Biochemist: A tyrosine on a helix of our target, the bacterial protein XisI, nestles among the light-chain loops of an antibody Fv.

The target sequence is: MDKLESYRCCIQTLLEKYAQSKFLNNEAENQLFFDPIRNHYQLMRVGWKDLERIYYTVLHFDIKDGKIWLQHNATDVDVGQELMEMGVAQEDIVLGLHPAYKRPYTGYGIA

The starting Fv is: VH: QVQLVQSGAEVKKPGSSVKVSCKVSGGTINRFTINWVRQAPGQGLEWMGRIRVVLGKTNYAQKFQGRVTITADESTSTAYMELSSLRSEDTAVYYCARALYNIELDIWGQGTMVTVSS VL: DIQMTQSPSSLSASVGDRVTITCQASQDIYKVLNWYQHKPGKAPNLLISDASTLKTGVPSRFSGSGSGTHFTFTISSLQPEDIATYYCQHISKSLLWTFGQGTKLEIK

Predicted complex (target, then binder):
Amino acid sequence: MDKLESYRCCIQTLLEKYAQSKFLNNEAENQLFFDPIRNHYQLMRVGWKDLERIYYTVLHFDIKDGKIWLQHNATDVDVGQELMEMGVAQEDIVLGLHPAYKRPYTGYGIA
Amino acid sequence: QVQLVQSGAEVKKPGSSVKVSCKVSGGTINRFTINWVRQAPGQGLEWMGRIRVVLGKTNYAQKFQGRVTITADESTSTAYMELSSLRSEDTAVYYCARALYNIELDIWGQGTMVTVSS
Amino acid sequence: DIQMTQSPSSLSASVGDRVTITCQASQDIYKVLNWYQHKPGKAPNLLISDASTLKTGVPSRFSGSGSGTHFTFTISSLQPEDIATYYCQHISKSLLWTFGQGTKLEIK
């Protein structure tokens, strides 16, 4: 399995893990959106809590030029460290949720 | 939600060492860095070092290199800071703090007073 | 190494006053600068990240601005609970943290 396919598998496995969380009272569902052709990967949460709309992206990854871009993270966890536990090289993780000038200060890749 | 709870105050003699604990609750210790910052009486905040638990990697401020050791125990979700060869100027409040992406310290422990006196 | 110099080192103001604190960096640090509030007996509290981004739950009377080497922290209308020492902070590309020396704010 080449590096690109390995990274696709890492992202999908991670998103499927986070998608397994659910509300016992069925207020929301987790929706997975995988485009392995264009390398866009997203988990959304969709539903209602009483009169409050639940509609937001939980996690959004892209693969660009052989690197994993974290575009959005609504969790309180550094999921980049989780990707490294799965074998992703630290320099191949780019925090796209930060503007380019901040990325050298994160310890992750800069693209 | 993540909380950091530190061990209690300590009184130490010059030349001894102190080990302060920082227990992480409501989160996973290996999903962020734990940083140590101190404040001596009448002084400002001073960064001492950090650990990235996933990699087992530590970084220390040059001032403390050789005297500070930062460790973590994943099984107890606890980080430790040990400062050796204590002097009176090491009297300070010692804080642990979380950095999610290593840019800002957004969650802090309550602080641990360490008094070094003869 | 990058040094952070705050001005003033201390300041006294009345409730309702506009308070301004500055932080000077020894080199261009873009917007990679944070502001913390430290009240006696409490842990420090992050107020502003990235020079101007207000953290969730921080009152809107707090603001920050600047880029490069000159940064400003402002309290638009001082409240009694704002008595604290305020720190700017930067992280270098070698991942070393630096705090300014602090500005002690008192109410007249």
């Amino acid at each position: 399995m080449d590096k690109l396919e390995s990274y696709r598998c890492c992202i999908q496995t991670l998103l499927e893990k986070y998608a397994q969380s659910k509300f016992l009272n069925n207020e929301a569902e987790n929706q997975l959106f995988f485009d392995p052709i264009r390398n866009h990967y997203q988990l959304m949460r969709v539903g209602w809590k009483d009169l409050e709309r639940i509609y937001y992206t939980v996690l959004h990854f892209d693969i660009k030029d052989g690197k994993i871009w974290l575009q959005h993270n609504a969790t309180d966890v550094d999921v980049g460290q989780e990707l490294m536990e799965m074998g992703v090289a630290q320099e191949d993780i780019v925090l796209g949720l930060h503007p380019a000038y901040k990325r050298p200060y994160t310890g992750y890749g800069i693209a | 939600q993540v909380q950091l709870v530190q061990s209690g105050a300590e009184v130490k003699k010059p030349g001894s060492s102190v080990k302060v604990s920082c227990k992480v609750s409501g989160g996973t210790i290996n999903r962020f860095t734990i940083n140590w910052v101190r404040q001596a009486p009448g002084q400002g905040l001073e960064w001492m070092g950090r650990i990235r638990v996933v990699l087992g990697k530590t970084n220390y401020a040059q001032k403390f290199q050789g005297r500070v050791t930062i460790t973590a125990d994943e099984s107890t979700s606890t980080a430790y800071m040990e400062l050796s060869s204590l002097r009176s100027e090491d009297t300070a409040v010692y804080y642990c703090a979380r950095a999610l992406y290593n840019i800002e310290l957004d969650i802090w422990g309550q602080g641990t007073m360490v008094t070094v006196s003869s | 190494d990058i040094q952070m110099t705050q001005s003033p080192s201390s300041l006294s103001a009345s409730v309702g006053d506009r308070v301004t604190i500055t932080c000077q960096a020894s080199q261009d640090i873009y917007k990679v600068l944070n502001w913390y509030q430290h009240k006696p007996g409490k842990a420090p509290n992050l107020l502003i990240s990235d020079a101007s981004t207000l953290k969730t739950g921080v009152p809107s009377r707090f603001s920050g601005s600047g880029s490069g080497t000159h940064f400003t922290f402002t309290i638009s209308s001082l409240q009694p609970e704002d008595i604290a020492t305020y720190y700017c902070q930067h992280i270098s590309k070698s991942l070393l943290w630096t705090f300014g020396q602090g500005t002690k704010l008192e109410i007249k």

How should I read the comparisons?

Structural biologist: All structures and outcomes are computed, so any verdict on binding describes a predicted interface, untested by experiment. Each variant is compared with the reference, the best design so far. Numbering runs sequentially along each chain, and I call the antibody's residues heavy or light.

Biochemist: What does light I91→V, in CDR-L3, do?

Structural biologist: It is predicted to improve binding and becomes the reference. Isoleucine rests against target Y105, that helical tyrosine, whereas the shorter valine only grazes it. Heavy I103 also loses contact with target H98. These losses do not explain the gain.

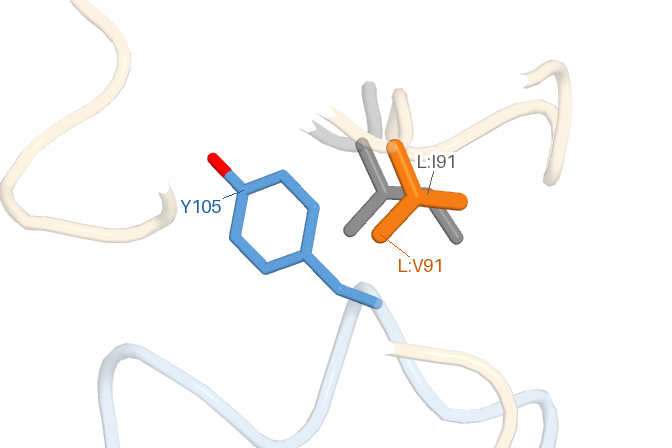
Light I91→V is shown beside target Y105, with the old side chain gray, the new one orange and the target blue. Dashes in these pictures mark polar contacts in a single prediction; the text follows the consensus of the predictions, so the two can differ.

Biochemist: And light D50→Y, in CDR-L2?

Structural biologist: That variant ranks far lower. The aspartate lies against target K102 and forms a salt bridge with it. Tyrosine removes the charge and adds bulk, either of which could hurt, but the variant cannot be placed reliably, so its contacts are unknown.

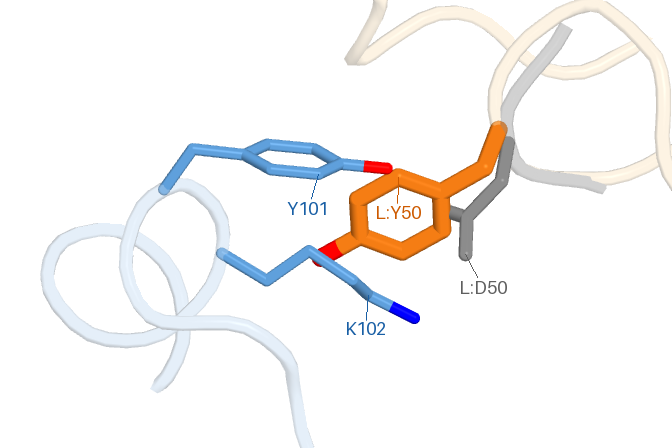
Light D50→Y is laid onto the earlier design's pose, near target Y101 and K102.

Biochemist: What about light D50→N?

Structural biologist: It is a poorer predicted binder. Asparagine is about the same size as aspartate and still meets target K102, but a hydrogen bond replaces the salt bridge. Both mutations here suggest that the negative charge matters, and light D50 stays.

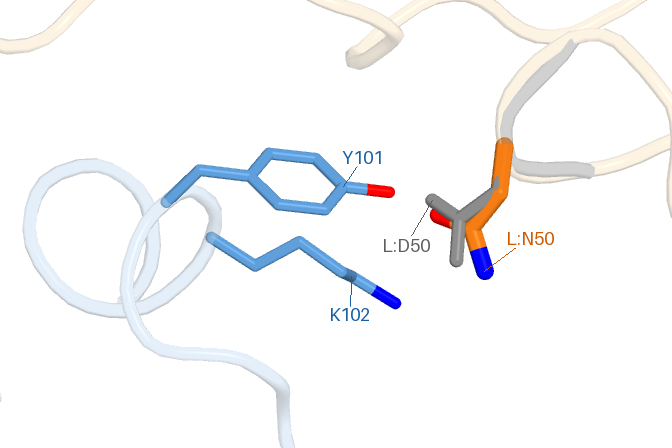
Light D50→N appears with target Y101 and K102.

Biochemist: How does heavy Y101→H, in CDR-H3, fare?

Structural biologist: It is predicted to impair binding. The tyrosine hydrogen-bonds to target N73 and sits against D78, L95 and L97. Histidine still touches target N73, D78 and L95, but loses the hydrogen bond and the L97 contact. The smaller ring probably lacks the reach, and contacts gained by heavy L100 and I103 do not compensate.

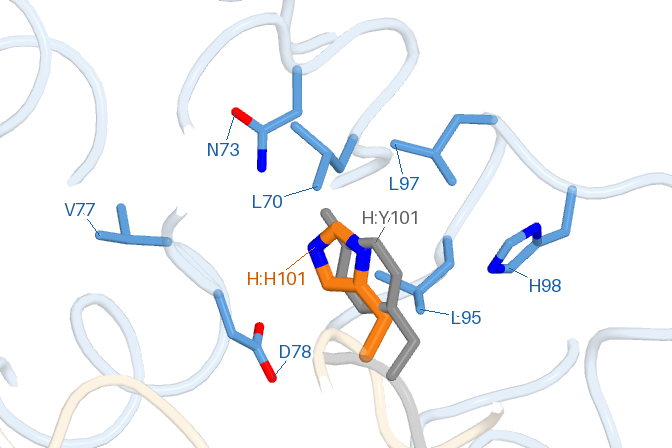
Heavy Y101→H is drawn among target L70, N73, V77, D78, L95, L97 and H98.

Biochemist: What happens with heavy N30→H, in CDR-H1?

Structural biologist: It ranks lower. In the reference, the asparagine only brushes target Q81 and E85. Histidine makes a hydrogen bond to E85, and heavy Y101 picks up target L70. The contacts look richer, so they leave the drop unexplained.

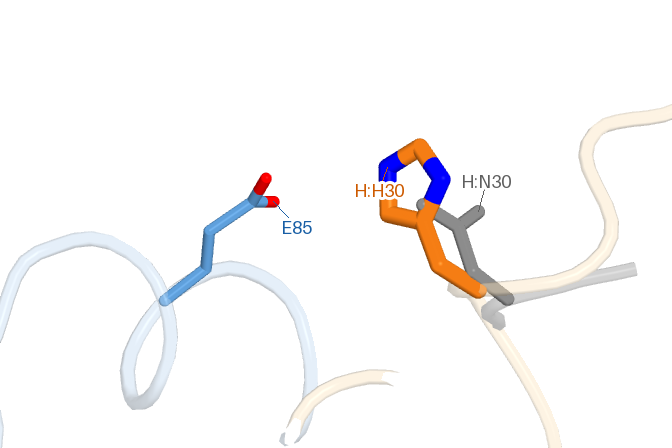
Heavy N30→H is shown next to target E85.

Biochemist: And heavy R52→Q, in CDR-H2?

Structural biologist: This is a better predicted binder and the new reference. Arginine forms a salt bridge with target D78, while glutamine just skims target Q81, M84 and Q90. Perhaps fitting a long, charged side chain here costs more than the bridge returns, though the contacts alone do not show that.

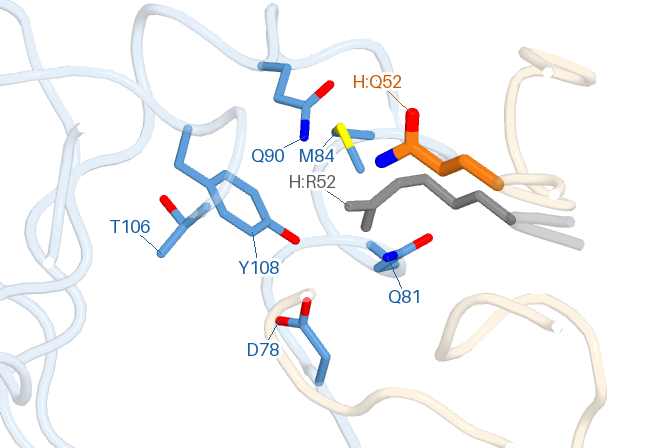
Heavy R52→Q appears with target D78, Q81, M84, Q90, T106 and Y108.

Biochemist: What comes of heavy L100→I + light Y30→A, in CDR-H3 and CDR-L1?

Structural biologist: The variant ranks about level, so the reference stands. Leucine contacts target V77 and D78, whereas isoleucine, which branches nearer the backbone, keeps only D78. Alanine still touches target Y101, as the tyrosine does. The mutations could each be neutral, or they could cancel.

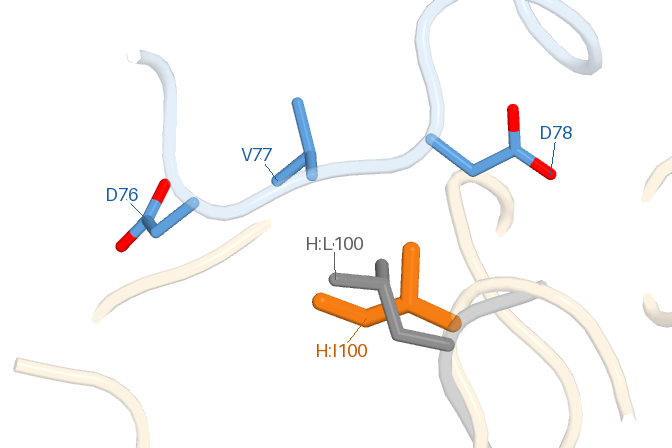
Heavy L100→I is drawn beside target D76, V77 and D78.

Biochemist: How about heavy F32→Y + light S92→R, in CDR-H1 and CDR-L3?

Structural biologist: Together they are predicted to impair binding. The heavy-chain ring grazes target Q81 before, and D76 as well afterward. Serine and arginine both hardly reach target Y105. Elsewhere, heavy N102 moves its hydrogen bond from the backbone of target Y105 to that of T106. Nothing here clearly explains the loss or singles out either mutation.

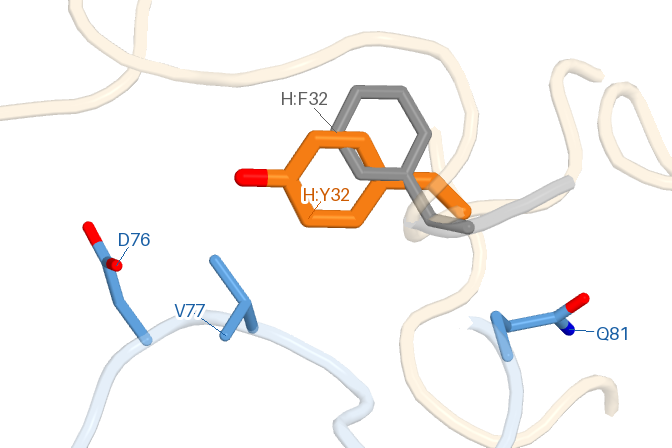
Heavy F32→Y is shown with target D76, V77 and Q81.

Biochemist: What does light Y30→K do?

Structural biologist: It ranks below the reference. Lysine lies against target Y101, just as tyrosine does. A flexible chain might cover that ring less well, but alanine is tolerated in the earlier pair, so I cannot infer that this position needs an aromatic residue.

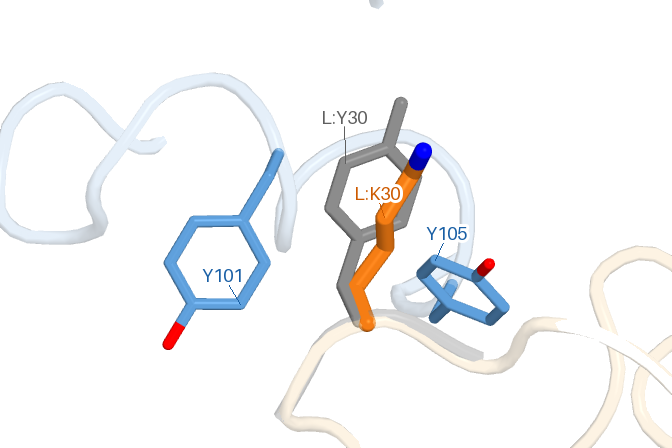
Light Y30→K appears beside target Y101 and Y105.

Biochemist: And heavy F32→L + heavy L100→F?

Structural biologist: The pair is predicted to improve binding, and both carry forward. Heavy position 32 stays at the fringe of target Q81, while the new phenylalanine at heavy 100 covers target D76 as well as V77 and D78. Heavy T33 gains a hydrogen bond to target Q81, heavy N30 settles against target E85, and heavy Y101 reaches target L70.

In exchange, heavy R31 loses its contact with target V77 and its backbone hydrogen bond with D78, and heavy N102 loses its bond to the backbone of target Y105. The broader ring plausibly helps the loops reseat, but neither mutation is tested alone.

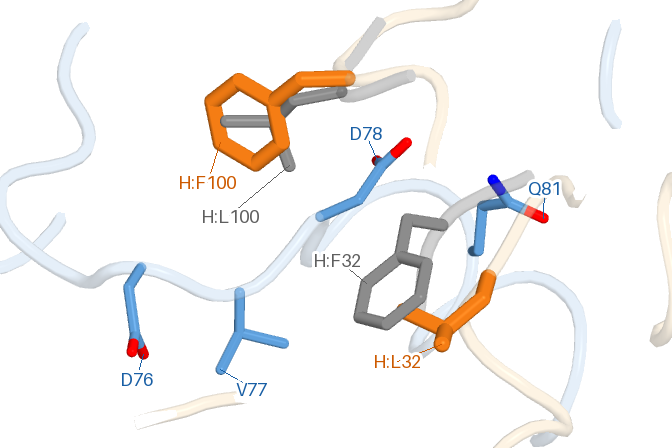
Heavy F32→L + heavy L100→F are drawn with target D76, V77, D78 and Q81.

Biochemist: Where does light Y30→W land?

Structural biologist: Predicted binding is essentially unchanged, and the reference keeps its tyrosine. Tryptophan leans on the same target Y101 and finds no new partner, so the extra ring area seems to add little.

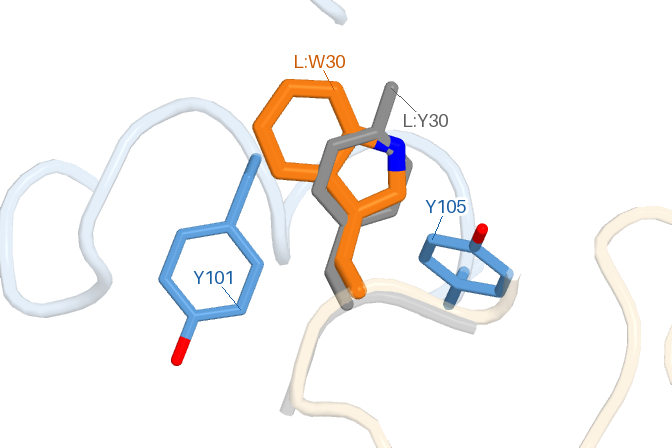
Light Y30→W is shown near target Y101 and Y105.

Biochemist: What about light Y30→K + light W97→I, the latter in CDR-L3?

Structural biologist: This variant ranks higher and becomes the reference. Lysine maintains the contact with target Y101, and neither residue at light 97 touches the target consistently. Heavy Y101 gains a contact with target H98. Since lysine alone ranks lower, an indirect effect of light W97→I on loop packing is plausible. However, that earlier comparison uses a different reference, so the credit belongs to the pair.

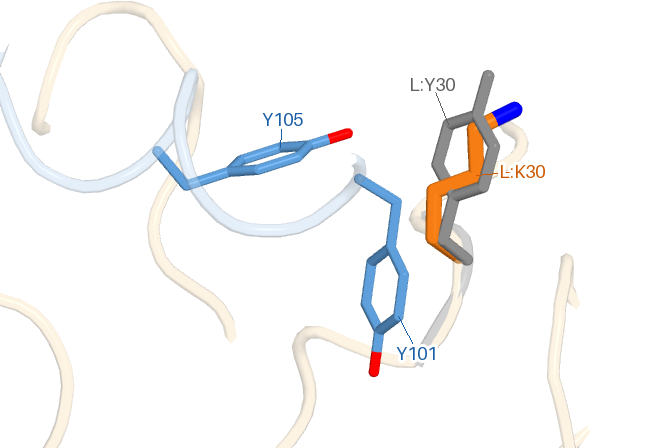
Light Y30→K is drawn with target Y101 and Y105.

Biochemist: How does heavy R31→G + light D28→R, in CDR-H1 and CDR-L1, compare?

Structural biologist: It is a much poorer predicted binder. Heavy R31 forms salt bridges with target E82 and E85, despite the like charge of target K17 nearby. Glycine loses both and merely brushes target D78 and Q81. At light 28, a faint touch on target Y105 gives way to no stable contact. The lost bridges are the likeliest cause, although the mutations are not separated.

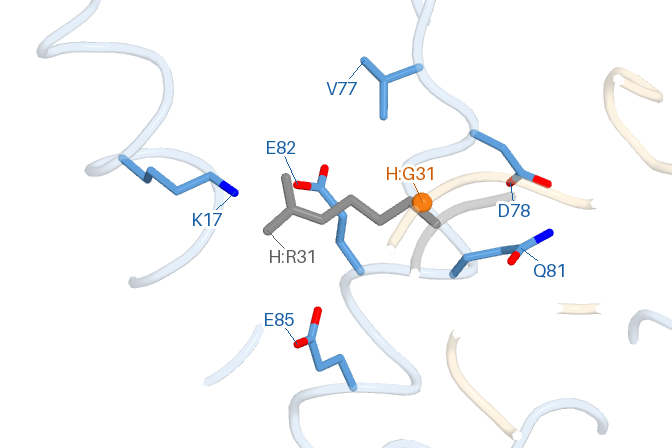
Heavy R31→G appears among target K17, V77, D78, Q81, E82 and E85.

Biochemist: And heavy R98→Y + light I29→F, in CDR-H3 and CDR-L1?

Structural biologist: They are predicted to impair binding severely. The arginine hydrogen-bonds to the backbone of target D76, whereas tyrosine only skims target D78. Light 29 scarcely meets target Y105 in either form. I suspect the missing hydrogen bond, but either new ring could also disturb the antibody's own packing.

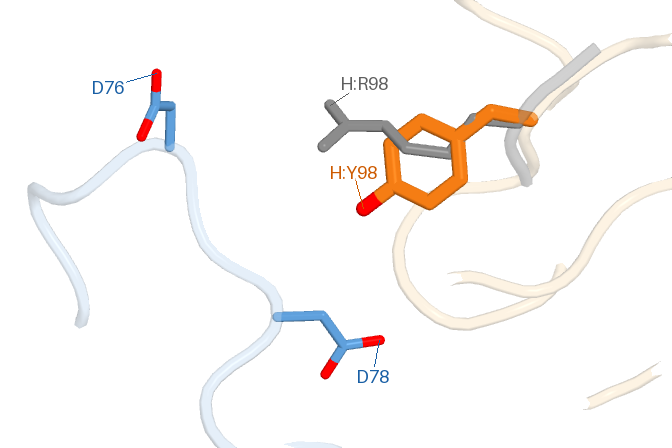
Heavy R98→Y is shown beside target D76 and D78.

Biochemist: What does heavy Q52→Y give?

Structural biologist: It ranks far lower. Glutamine's glancing contacts with target Q81, M84 and Q90 vanish, and tyrosine makes no lasting ones. That seems too little to explain so large a drop. Since glutamine also outranks arginine, the position may have little room for bulk.

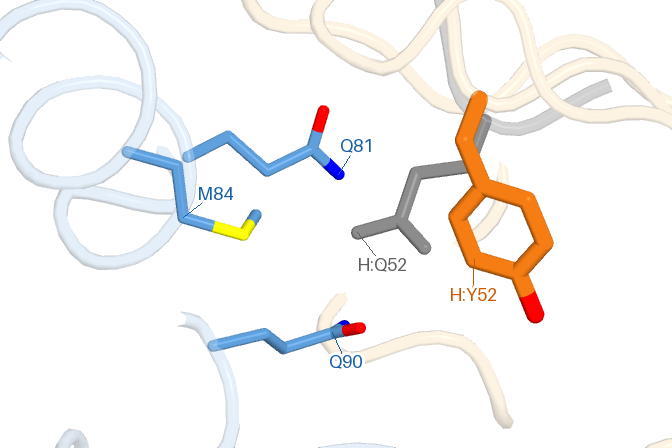
Heavy Q52→Y is drawn with target Q81, M84 and Q90.

Biochemist: How about heavy T33→H + light I29→G, in CDR-H1 and CDR-L1?

Structural biologist: The result is a poorer predicted binder. Histidine rests on target Q81 without threonine's hydrogen bond, and light 29 remains marginal to target Y105. Heavy Q52 gains hydrogen bonds to target Q81 and Q90, and heavy R31 also reaches Q81. However, heavy Y101 loses target L70, and light V32 loses target Y101. The losses may outweigh the gains, and either mutation could be responsible.

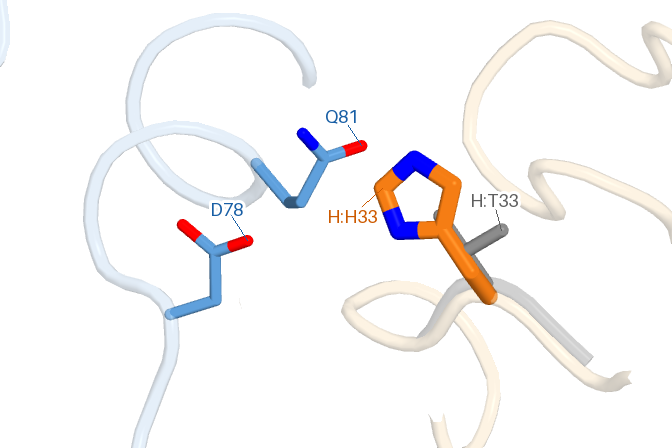
Heavy T33→H appears next to target D78 and Q81.

Biochemist: Which design comes out best overall?

Structural biologist: The one carrying heavy F32→L + R52→Q + L100→F and light Y30→K + I91→V + W97→I. It ranks far higher than the start, and its interface is predicted with confidence.

Its sequence is: VH: QVQLVQSGAEVKKPGSSVKVSCKVSGGTINRLTINWVRQAPGQGLEWMGRIQVVLGKTNYAQKFQGRVTITADESTSTAYMELSSLRSEDTAVYYCARAFYNIELDIWGQGTMVTVSS VL: DIQMTQSPSSLSASVGDRVTITCQASQDIKKVLNWYQHKPGKAPNLLISDASTLKTGVPSRFSGSGSGTHFTFTISSLQPEDIATYYCQHVSKSLLITFGQGTKLEIK

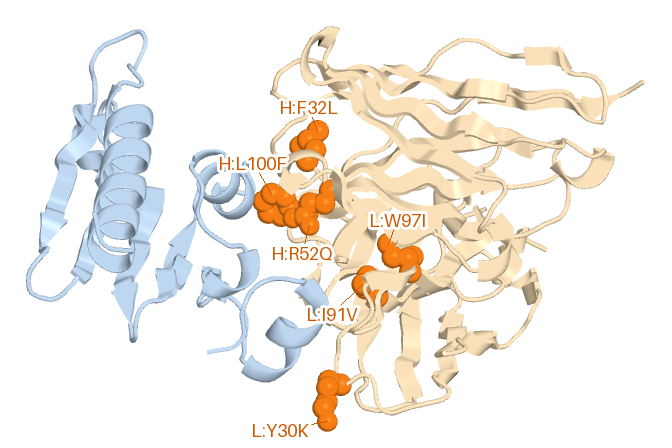
The whole final complex shows the target in pale blue and the binder in pale orange, with side chains that differ from the start as orange spheres.

Biochemist: So what does this target want from a binder?

Structural biologist: The predictions favor complementary charges at two places: arginine at heavy 31 for target E82 and E85, and aspartate at light 50 for target K102. In CDR-H3, they favor tyrosine at heavy 101, bonding to target N73 while lying against L70, L95 and L97.

The evidence from paired mutations is less direct, but it supports phenylalanine at heavy 100 across target D76 to D78, arginine at heavy 98 for the D76 backbone, and threonine at heavy 33 for target Q81. The light loops cover target Y101 and Y105, with no clear need for a ring at light 30.

The predictions prefer the smaller glutamine at heavy 52 and valine at light 91. They disfavor neutralizing light D50, shortening heavy Y101 to histidine, putting tyrosine at heavy 52, and the pairs that remove heavy R31 or R98. An extra hydrogen bond or salt bridge does not by itself make a better predicted binder.